The surface this binder covers belongs to an ABM domain-containing protein, where helices lie beside a strand and hydrophobic side chains mix with charged ones. The binder is a nanobody with three binding loops, CDR1 to CDR3. Nothing here is measured in a lab: every structure and every effect comes from a computer prediction.

Target sequence: MSQRVVLIVDWVAKAGQAHAVRQYLKTMVPLTHQEPGNLQYDVLEDPENENAFVLYEVYKDQAGFEAHCSSDYFKANVLEGALPLLEKRERRILHPAKGV

Starting binder: QVQLVESGGGSVQAGGSLRLSCAASGQTSLLVGMGWFRQAPGKEREGVAALNLDINKPYYADSVKGRFTVSLDNAKNTVYLQMNSLKPEDTALYYCAAGKSLVSLPSGPEEVDYWGQGTQVTVSA

This is the structural model for those sequences.
């Protein structure tokens, strides 16, 4: 049985780059929501740190997650766009807990 | 800054195996790709294998497909290259590489942000 892939992703933009990072994320949201394998894609802001974003992502299975990461828009907007503007990127890749 | 430290090179007869290791340290959380390049005497440095760290998906040069396997030990920030069925043509200096452009092949050396020191692999007939 395939299982959902859940990501909690912390991004911290370099000083002065939060607006630019937000624009790349603004592009990513509708594109990701259209993916057959995406179940959730939330971009969250930290009210105490204007440069901090949290991405909460859920994919129906590993193939859905891989399709997201392999898309042309992920390459353009994440790898080539936002990532150079970040000072920190940390990801936790998780699965639903058994028995809860 | 990221530092890459290779180990595991050496000499082996054709048909043998070696396993290379590359330990990454420093600001590794921004890396999206790690991989291996090699340079034989008189030739340009060429990509051998790459690992897309976001999805743990490997890519290989045609000349090594089926013989080499790249893998990641996430807990140790270490990428391995298992080299089986080695041929004299595999003789080269092998470099660990890291950067945002190493998420697929073909990748050129200009797409690398960080290099290791290199480790020699010599395959005798």
């Amino acid at each position: 049985m395939s299982q959902r892939v859940v990501l909690i992703v912390d991004w911290v933009a370099k000083a002065g780059q939060a607006h630019a990072v937000r624009q790349y994320l603004k592009t990513m949201v509708p594109l990701t929501h259209q993916e057959p394998g995406n179940l959730q894609y939330d971009v969250l802001e930290d009210p105490e740190n204007e440069n901090a974003f949290v991405l909460y992502e859920v994919y129906k299975d590993q193939a859905g997650f891989e399709a997201h990461c392999s898309s042309d828009y992920f390459k353009a907007n994440v790898l080539e766009g936002a990532l150079p503007l970040l000072e920190k990127r940390e990801r936790r890749i998780l699965h639903p807990a058994k028995g809860v | 800054q990221v530092q890459l430290v290779e180990s595991g090179g050496g000499s082996v007869q054709a048909g043998g195996s070696l396993r290379l290791s590359c330990a990454a340290s420093g600001q590794t959380s921004l890396l999206v790709g790690m991989g291996w390049f090699r340079q034989a005497p008189g030739k340009e440095r060429e990509g051998v294998a790459a690992l897309n760290l976001d999805i743990n998906k490997p890519y290989y040069a045609d000349s090594v497909k089926g013989r080499f396997t790249v893998s990641l030990d996430n807990a140790k920030n270490t990428v391995y290259l298992q080299m089986n069925s080695l041929k004299p043509e595999d003789t080269a200096l092998y470099y660990c590489a890291a950067g945002k452009s190493l998420v697929s092949l073909p990748s050129g050396p200009e797409e690398v942000d960080y290099w290791g020191q290199g480790t020699q692999v010599t395959v005798s007939a």

Residues are numbered sequentially along each chain, without an antibody numbering scheme. At the start, the binder's CDR1 residues Ser29, Leu30 and Val32 reach the target's Leu79 and its stretch from Glu87 to Arg89. In CDR2, Asp54 pairs with the target's Arg89 and Arg91, while Ile55 rests on a helix. Each design is made from and compared with the best so far, called the working design.

## Design 1: L53W/I55W

Q: Does L53W/I55W strengthen binding to the target?

A: No, predicted binding gets weaker. In CDR2, Leu53 only grazes the target's Arg91, while Ile55 packs against its Phe65, Glu66 and Cys69. With two tryptophans, the binder cannot be placed reliably. The large rings may crowd the interface, but neither can be blamed separately.

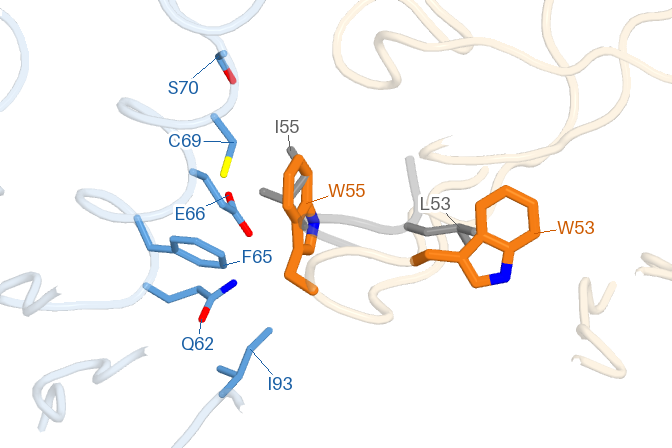
L53W/I55W near the target's Phe65, Glu66 and Cys69, with old side chains gray, new ones orange and target residues blue. Throughout, dashed lines are the polar contacts of just the one model drawn; the description keeps to bonds found in a majority of the models.

## Design 2: L30M/D54G

Q: Claim: L30M/D54G makes a better binder than the working design. Agree or disagree?

A: Disagree; it is predicted to bind far worse, and its position becomes uncertain. The binder's Leu30 packs along the target's Glu87, Lys88 and Arg89, and Asp54 forms salt bridges with Arg89 and Arg91. Glycine has no charge to offer these arginines, a plausible cause, though methionine could contribute.

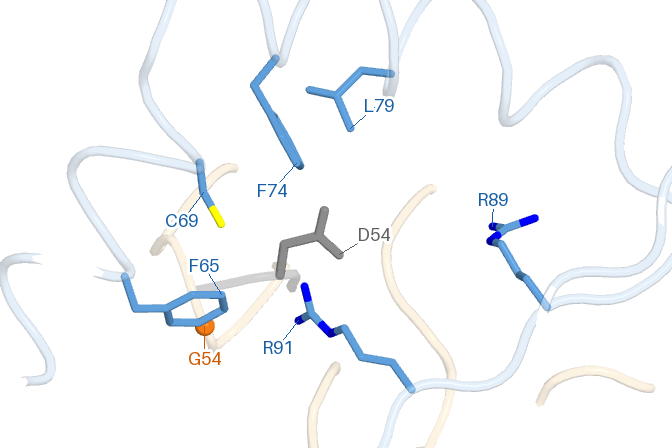
D54G beside the target's Arg89 and Arg91.

## Design 3: I55Y

Q: Is this binder improved by I55Y?

A: It appears not; predicted binding worsens. Replacing the binder's Ile55 alone leaves no dependable model of the complex. Its seat on the target's Phe65, Glu66 and Cys69 may suit a compact hydrocarbon better than a long ring with a polar tip.

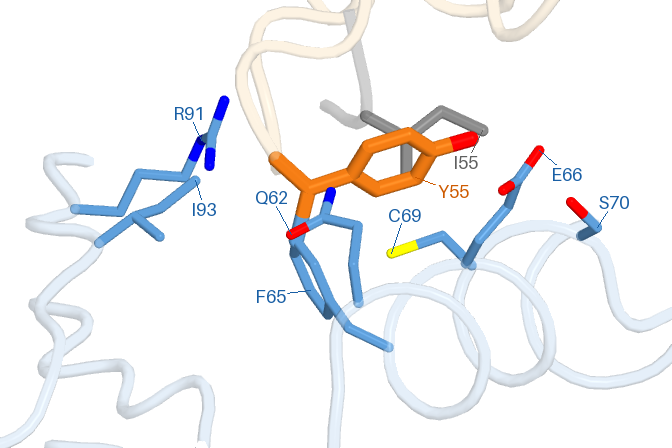
I55Y against the target's Phe65, Glu66 and Cys69.

## Design 4: V32I/K100R

Q: Will V32I/K100R let the binder engage the target more strongly?

A: No, less strongly, by prediction. The binder's Val32 packs against the target's Leu79, which Lys100 in CDR3 just brushes. Both changes preserve chemistry while adding bulk, but no trustworthy arrangement emerges to show which is responsible.

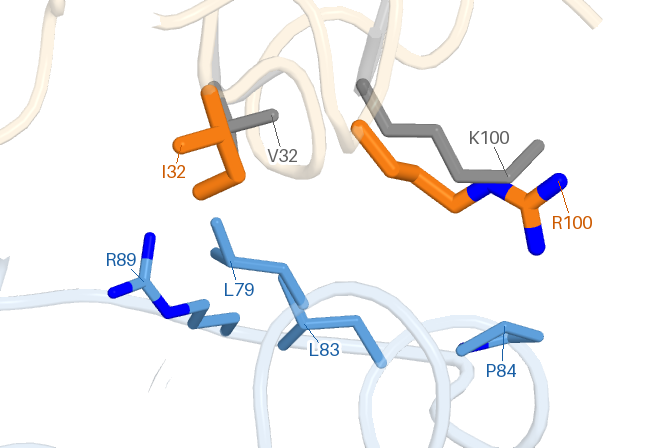
V32I/K100R near the target's Leu79, Leu83 and Pro84.

## Design 5: S29V/L31R

Q: Would S29V/L31R likely compromise the binder's hold on the target?

A: Unlikely; the predicted hold tightens greatly, and this becomes the working design. In CDR1, Ser29's hydrogen bond to the backbone of the target's Arg89 gives way to Val29 packing on that residue. Leu31 hardly reaches Arg89, and Arg31 has no lasting contact.

CDR3 also engages: Lys100 packs on the target's Glu80, Ser101 hydrogen-bonds to it, and Glu111 forms a salt bridge with the target's Lys75. The binder may have settled differently, with credit belonging to the pair of changes.

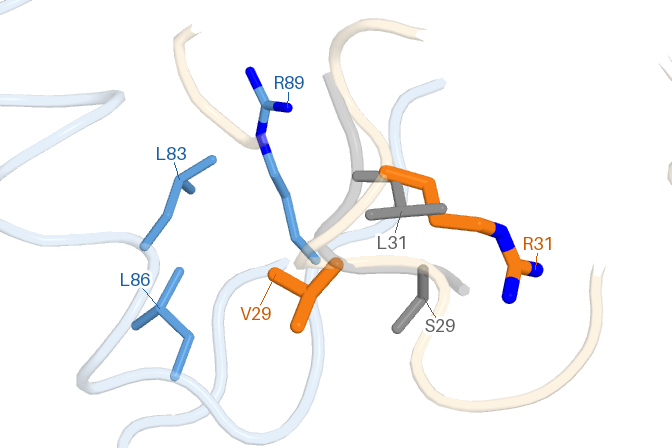
S29V/L31R near the target's Leu83, Leu86 and Arg89, with the old binder laid onto the new pose.

## Design 6: D54E

Q: Were the binder to carry D54E, how would it fare against the target?

A: Worse than the working design, the prediction says. Like Asp54, the binder's Glu54 forms salt bridges with the target's Arg89 and Arg91 and a backbone hydrogen bond to Arg91. Its packing, however, shifts from Arg91 to Cys69, Phe74 and Leu79. The extra carbon may push a charged group too close to this hydrophobic patch.

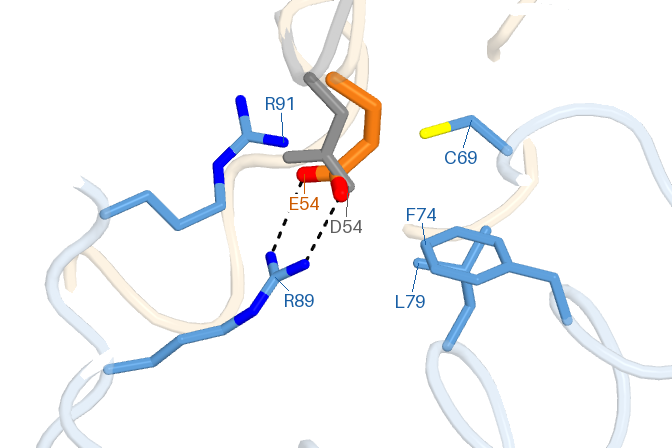
D54E among the target's Cys69, Phe74, Leu79, Arg89 and Arg91.

## Design 7: S101I/E111N

Q: Does S101I/E111N strengthen binding?

A: No, predicted binding gets much weaker, with no clear placement of the binder. Isoleucine cannot supply Ser101's side-chain hydrogen bond to the target's Glu80, and asparagine cannot replace Glu111's salt bridge to the target's Lys75. Either loss might matter.

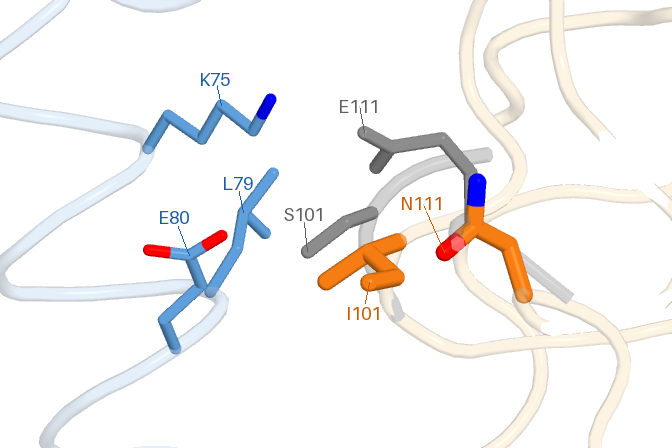
S101I/E111N near the target's Lys75, Leu79 and Glu80.

## Design 8: K100R

Q: Claim: the K100R variant outdoes the working design. Agree or disagree?

A: Disagree; predicted binding is about equal, and lysine stays. The binder's Lys100 packs on the target's Glu80 and Pro84. Arg100 keeps Pro84 but trades Glu80 for packing on Leu79 and a hydrogen bond to its backbone, apparently an even exchange. This casts suspicion on V32I in design 4, although that design had a different background.

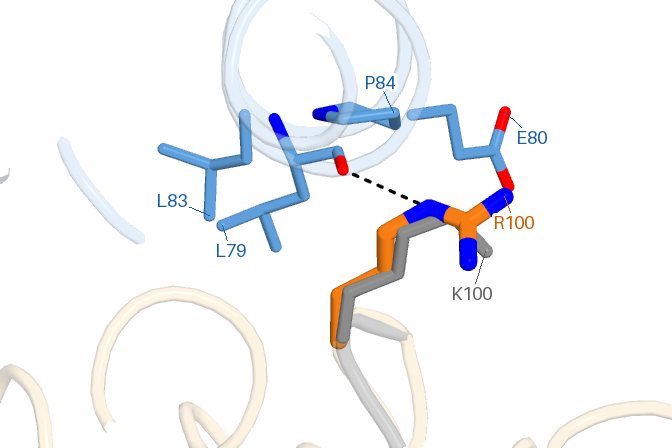
K100R beside the target's Leu79, Glu80 and Pro84.

## Design 9: E111G

Q: Is this binder improved by E111G?

A: It appears not; modelled binding worsens. The binder's Glu111 pairs with the target's Lys75 but also sits near the like-charged Glu80. Glycine removes both the attraction and the repulsion. The binder's Lys100 also leaves Pro84, and Ser101 loses its bond to Glu80, suggesting that flexible glycine unsettles CDR3.

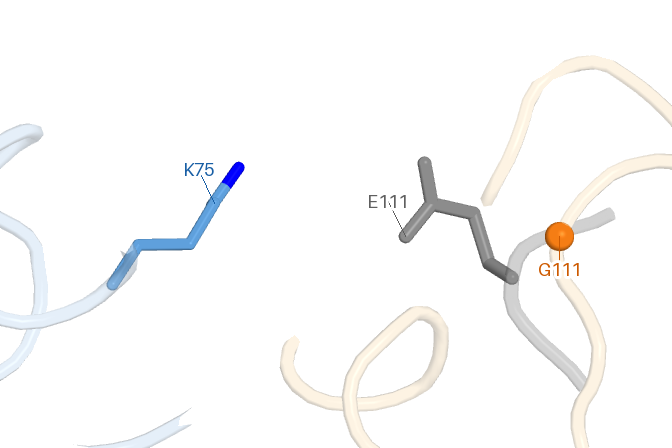
E111G near the target's Lys75.

## Design 10: I55V

Q: Will I55V let the binder engage the target more strongly?

A: No, it is expected to engage far less strongly. Valine is only one carbon smaller than the binder's Ile55, yet the complex can no longer be modelled with confidence. That carbon may be needed to fill the space against the target's Phe65, Glu66 and Cys69.

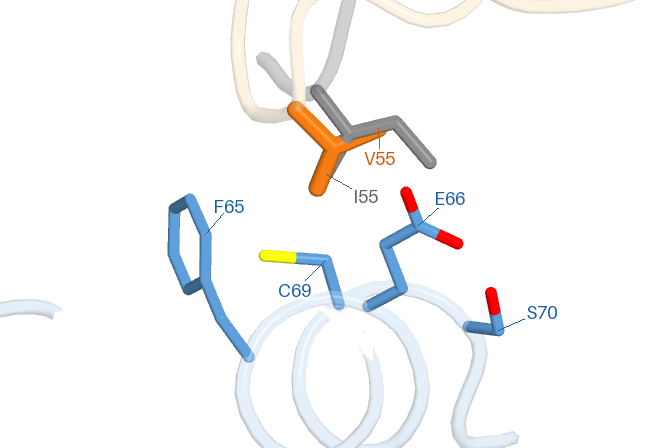
I55V facing the target's Phe65, Glu66 and Cys69.

## Design 11: D54S

Q: Would D54S likely compromise the binder's hold?

A: Yes, severely, according to the prediction, which finds no convincing fit. Serine is small and polar, but cannot replace the salt bridges from the binder's Asp54 to the target's Arg89 and Arg91. Taken with D54E, this suggests that both charge and length matter.

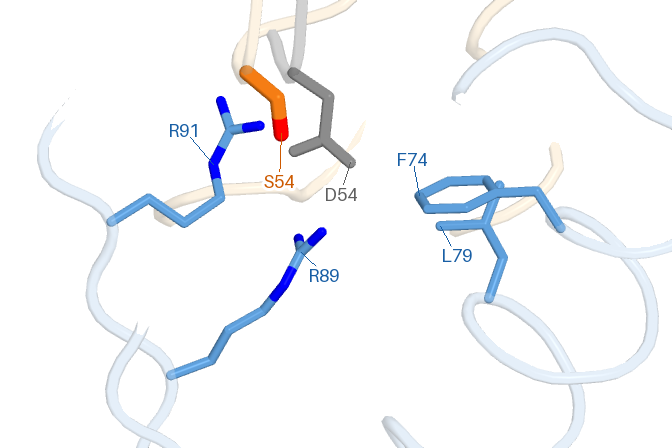
D54S near the target's Arg89 and Arg91, with the variant laid onto the earlier design's pose.

## Design 12: I55F

Q: Were the binder to carry I55F, how would it compare with the working design?

A: It is predicted to fare far worse, and its placement is unresolved. Phenylalanine lacks tyrosine's hydroxyl, so polarity alone cannot explain the losses at binder position 55. The target's surface at Phe65, Glu66 and Cys69 seems to select for isoleucine's size and shape.

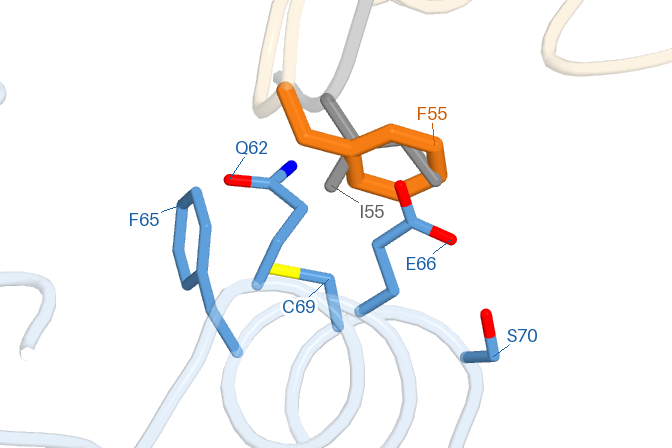
I55F against the target's Phe65, Glu66 and Cys69.

## Design 13: V32I/I55V

Q: Does V32I/I55V strengthen binding?

A: No, computed binding gets much weaker, and no reliable complex forms. The binder gains a carbon where it meets the target's Leu79 and loses one where it meets Phe65, Glu66 and Cys69. Since I55V alone is already very costly, we learn only that V32I does not rescue it.

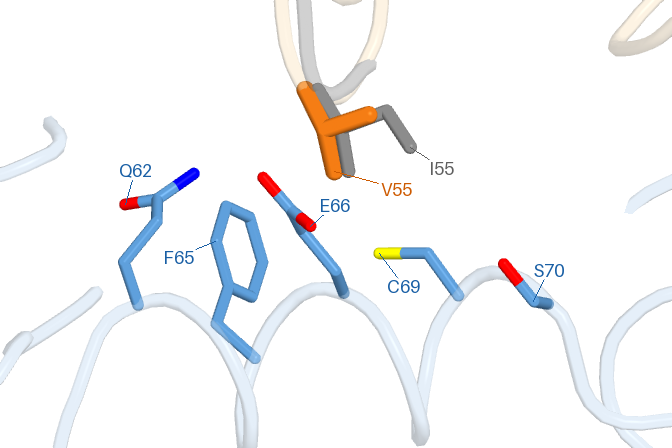
I55V, from V32I/I55V, beside the target's Phe65, Glu66 and Cys69.

## Design 14: E111D

Q: Claim: E111D makes a better binder than the working design. Agree or disagree?

A: Agree, it is predicted to bind better, and the change is carried forward. The binder's Asp111 only skims the target's Lys75, giving up Glu111's salt bridge but also its closeness to the target's Glu80. A shorter acid may ease that repulsion while supporting the loop as glycine cannot, though the contacts do not settle this.

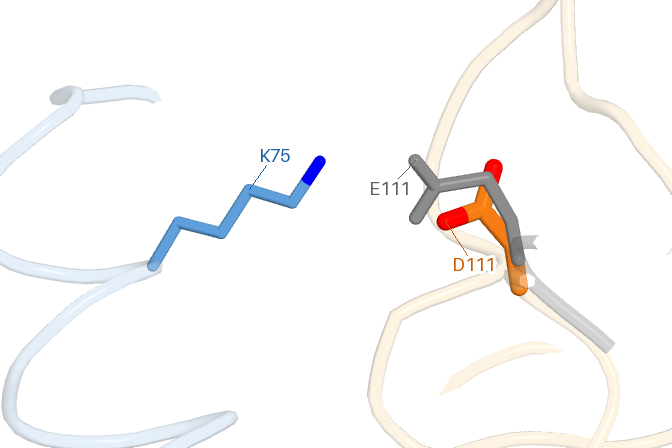
E111D near the target's Lys75.

## Design 15: N52H/K100N/S101R

Q: Is this binder improved by N52H/K100N/S101R?

A: It appears so, by a large predicted margin, making this the working design. Where the binder's Asn52 has no stable contact, His52 hydrogen-bonds to the backbone of the target's Cys69. Lys100's packing on Pro84 is replaced by Asn100 lying against Leu79 and hydrogen-bonding to its backbone. Arg101 exchanges Ser101's bond to Glu80 for packing on Lys75 and Glu80, plus a backbone hydrogen bond to Lys75.

The binder's Val103 also gains packing on Lys75. Meanwhile, its Val29 leaves the target's Lys88, Leu30 leaves Leu83, and Lys57 loses a salt bridge to Glu66. A closer fit along the helices probably outweighs these losses, but no single change can take the credit.

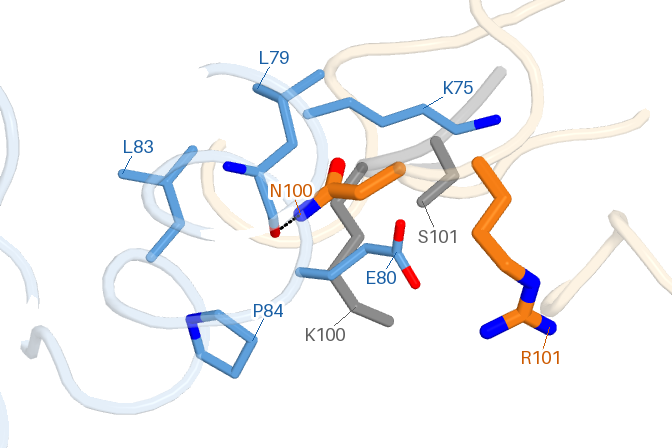
K100N and S101R, from N52H/K100N/S101R, beside the target's Lys75, Leu79 and Glu80.

## Design 16: D54E

Q: Will D54E let the present working design engage the target more strongly?

A: No, far less strongly in the prediction. The binder's Glu54 again keeps the bonds to the target's Arg89 and Arg91, while its packing moves from Arg91 to Phe74 and Leu79. Keeping the salt bridges seems insufficient when the side chain is too long for the site.

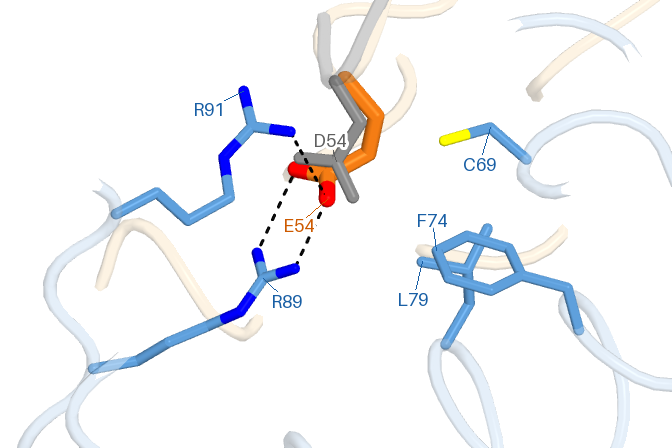
D54E among the target's Phe74, Leu79, Arg89 and Arg91.

## Design 17: H52F/D54F/N100G

Q: Would H52F/D54F/N100G likely compromise the binder's hold?

A: Yes, the predicted hold weakens sharply, leaving the binding position in doubt. The changes remove the polar side chains of His52, Asp54 and Asn100, which bond to the target's Cys69, its arginine pair and Leu79, respectively. Earlier results make the loss of Asp54 a suspect, but the effects cannot be separated.

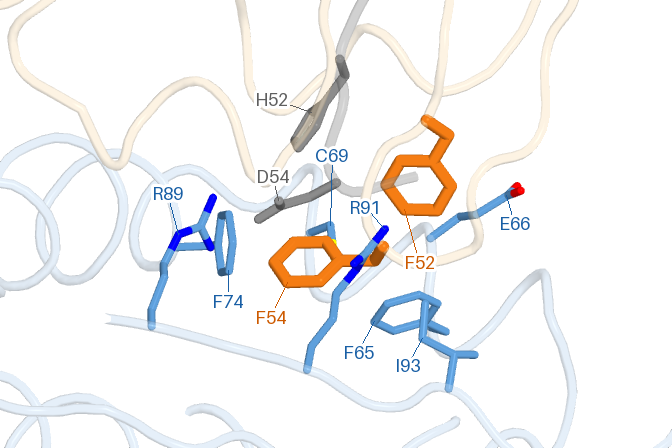
H52F and D54F, from H52F/D54F/N100G, near the target's Phe65, Cys69, Arg89 and Arg91.

## Design 18: L30K/N100G/R101K

Q: Were the binder to carry L30K/N100G/R101K, how would it fare?

A: Far worse than the working design, by prediction. The binder's Leu30 packs on the target's Pro84, whereas Lys30 brings a positive charge near the target's Lys14. Gly100 loses Asn100's hydrogen bond and scarcely meets Leu79. Lys101 retains packing on Glu80 but none of Arg101's hold on Lys75. The binder's Val29 and Val103 also let go of Leu83 and Lys75, respectively. Repulsion and thinner packing may both contribute.

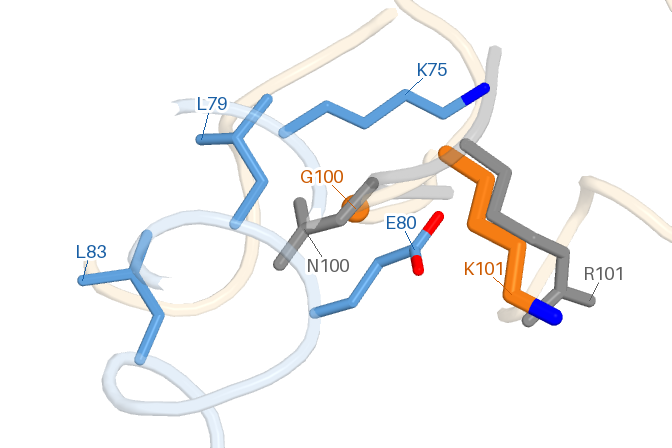
N100G and R101K, from L30K/N100G/R101K, near the target's Lys75, Leu79 and Glu80.

## Design 19: V103Y

Q: Does V103Y strengthen binding?

A: No, predicted binding gets far weaker. The binder's Val103, in CDR3, nestles against the target's Lys75 and Leu79. With tyrosine there is no credible placement, perhaps because the ring needs more room than this spot offers.

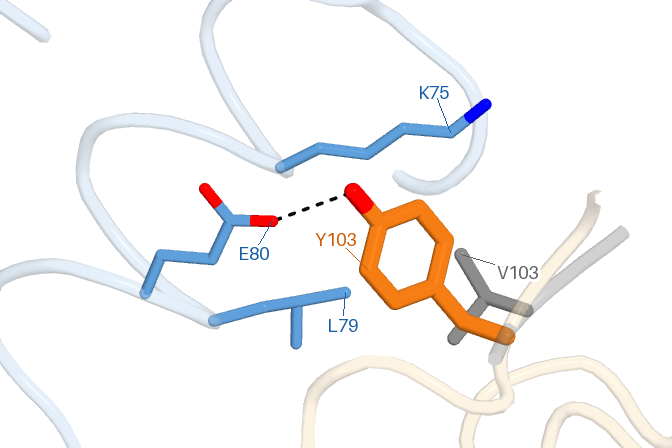
V103Y beside the target's Lys75, Leu79 and Glu80.

## What the target wants

The best overall is design 15, which carries S29V/L31R/N52H/K100N/S101R/E111D. Its interface is modelled confidently, and it is predicted to bind far better than the starting binder.

Final binder: QVQLVESGGGSVQAGGSLRLSCAASGQTVLRVGMGWFRQAPGKEREGVAALHLDINKPYYADSVKGRFTVSLDNAKNTVYLQMNSLKPEDTALYYCAAGNRLVSLPSGPEDVDYWGQGTQVTVSA

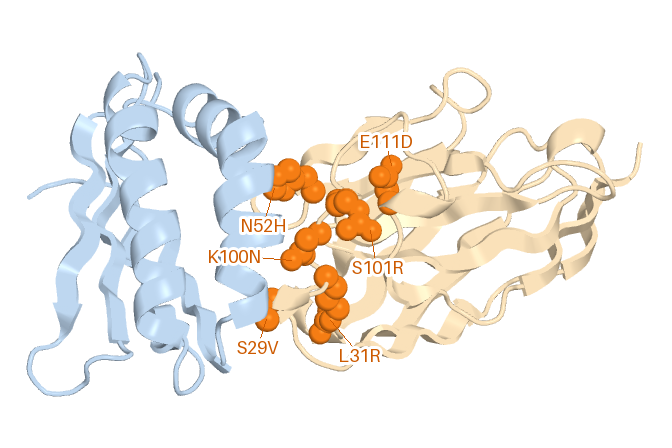
The whole final complex, with the target pale blue, the binder pale orange and side chains that differ from the start as orange spheres.

The predictions most clearly favor two residues in the binder's CDR2: a short acid, Asp54, for the target's Arg89 and Arg91, and a branched hydrocarbon, Ile55, for its Phe65, Glu66 and Cys69. Every design that replaces either fares worse.

Around them, the predictions favor modest hydrophobic side chains: the binder's Val29 on Leu83 and Arg89, Leu30 on Pro84, Val32 on Leu79, and Val103 on Lys75 and Leu79. Polar His52 and Asn100 bond to the target's backbone at Cys69 and Leu79, while long Arg101 lies across Lys75 and Glu80. Of all these, only Val103 is tested by a lone replacement; the others are supported by combined changes. At binder position 111, aspartate is preferred to glutamate, and glutamate to glycine.

The predictions argue against lengthening or neutralizing Asp54, shrinking Ile55, and putting aromatic rings at binder positions 55 or 103. More tentatively, they warn against a positive charge at position 30 and glycine at 100. On this surface, exact fit appears to matter as much as matching charge.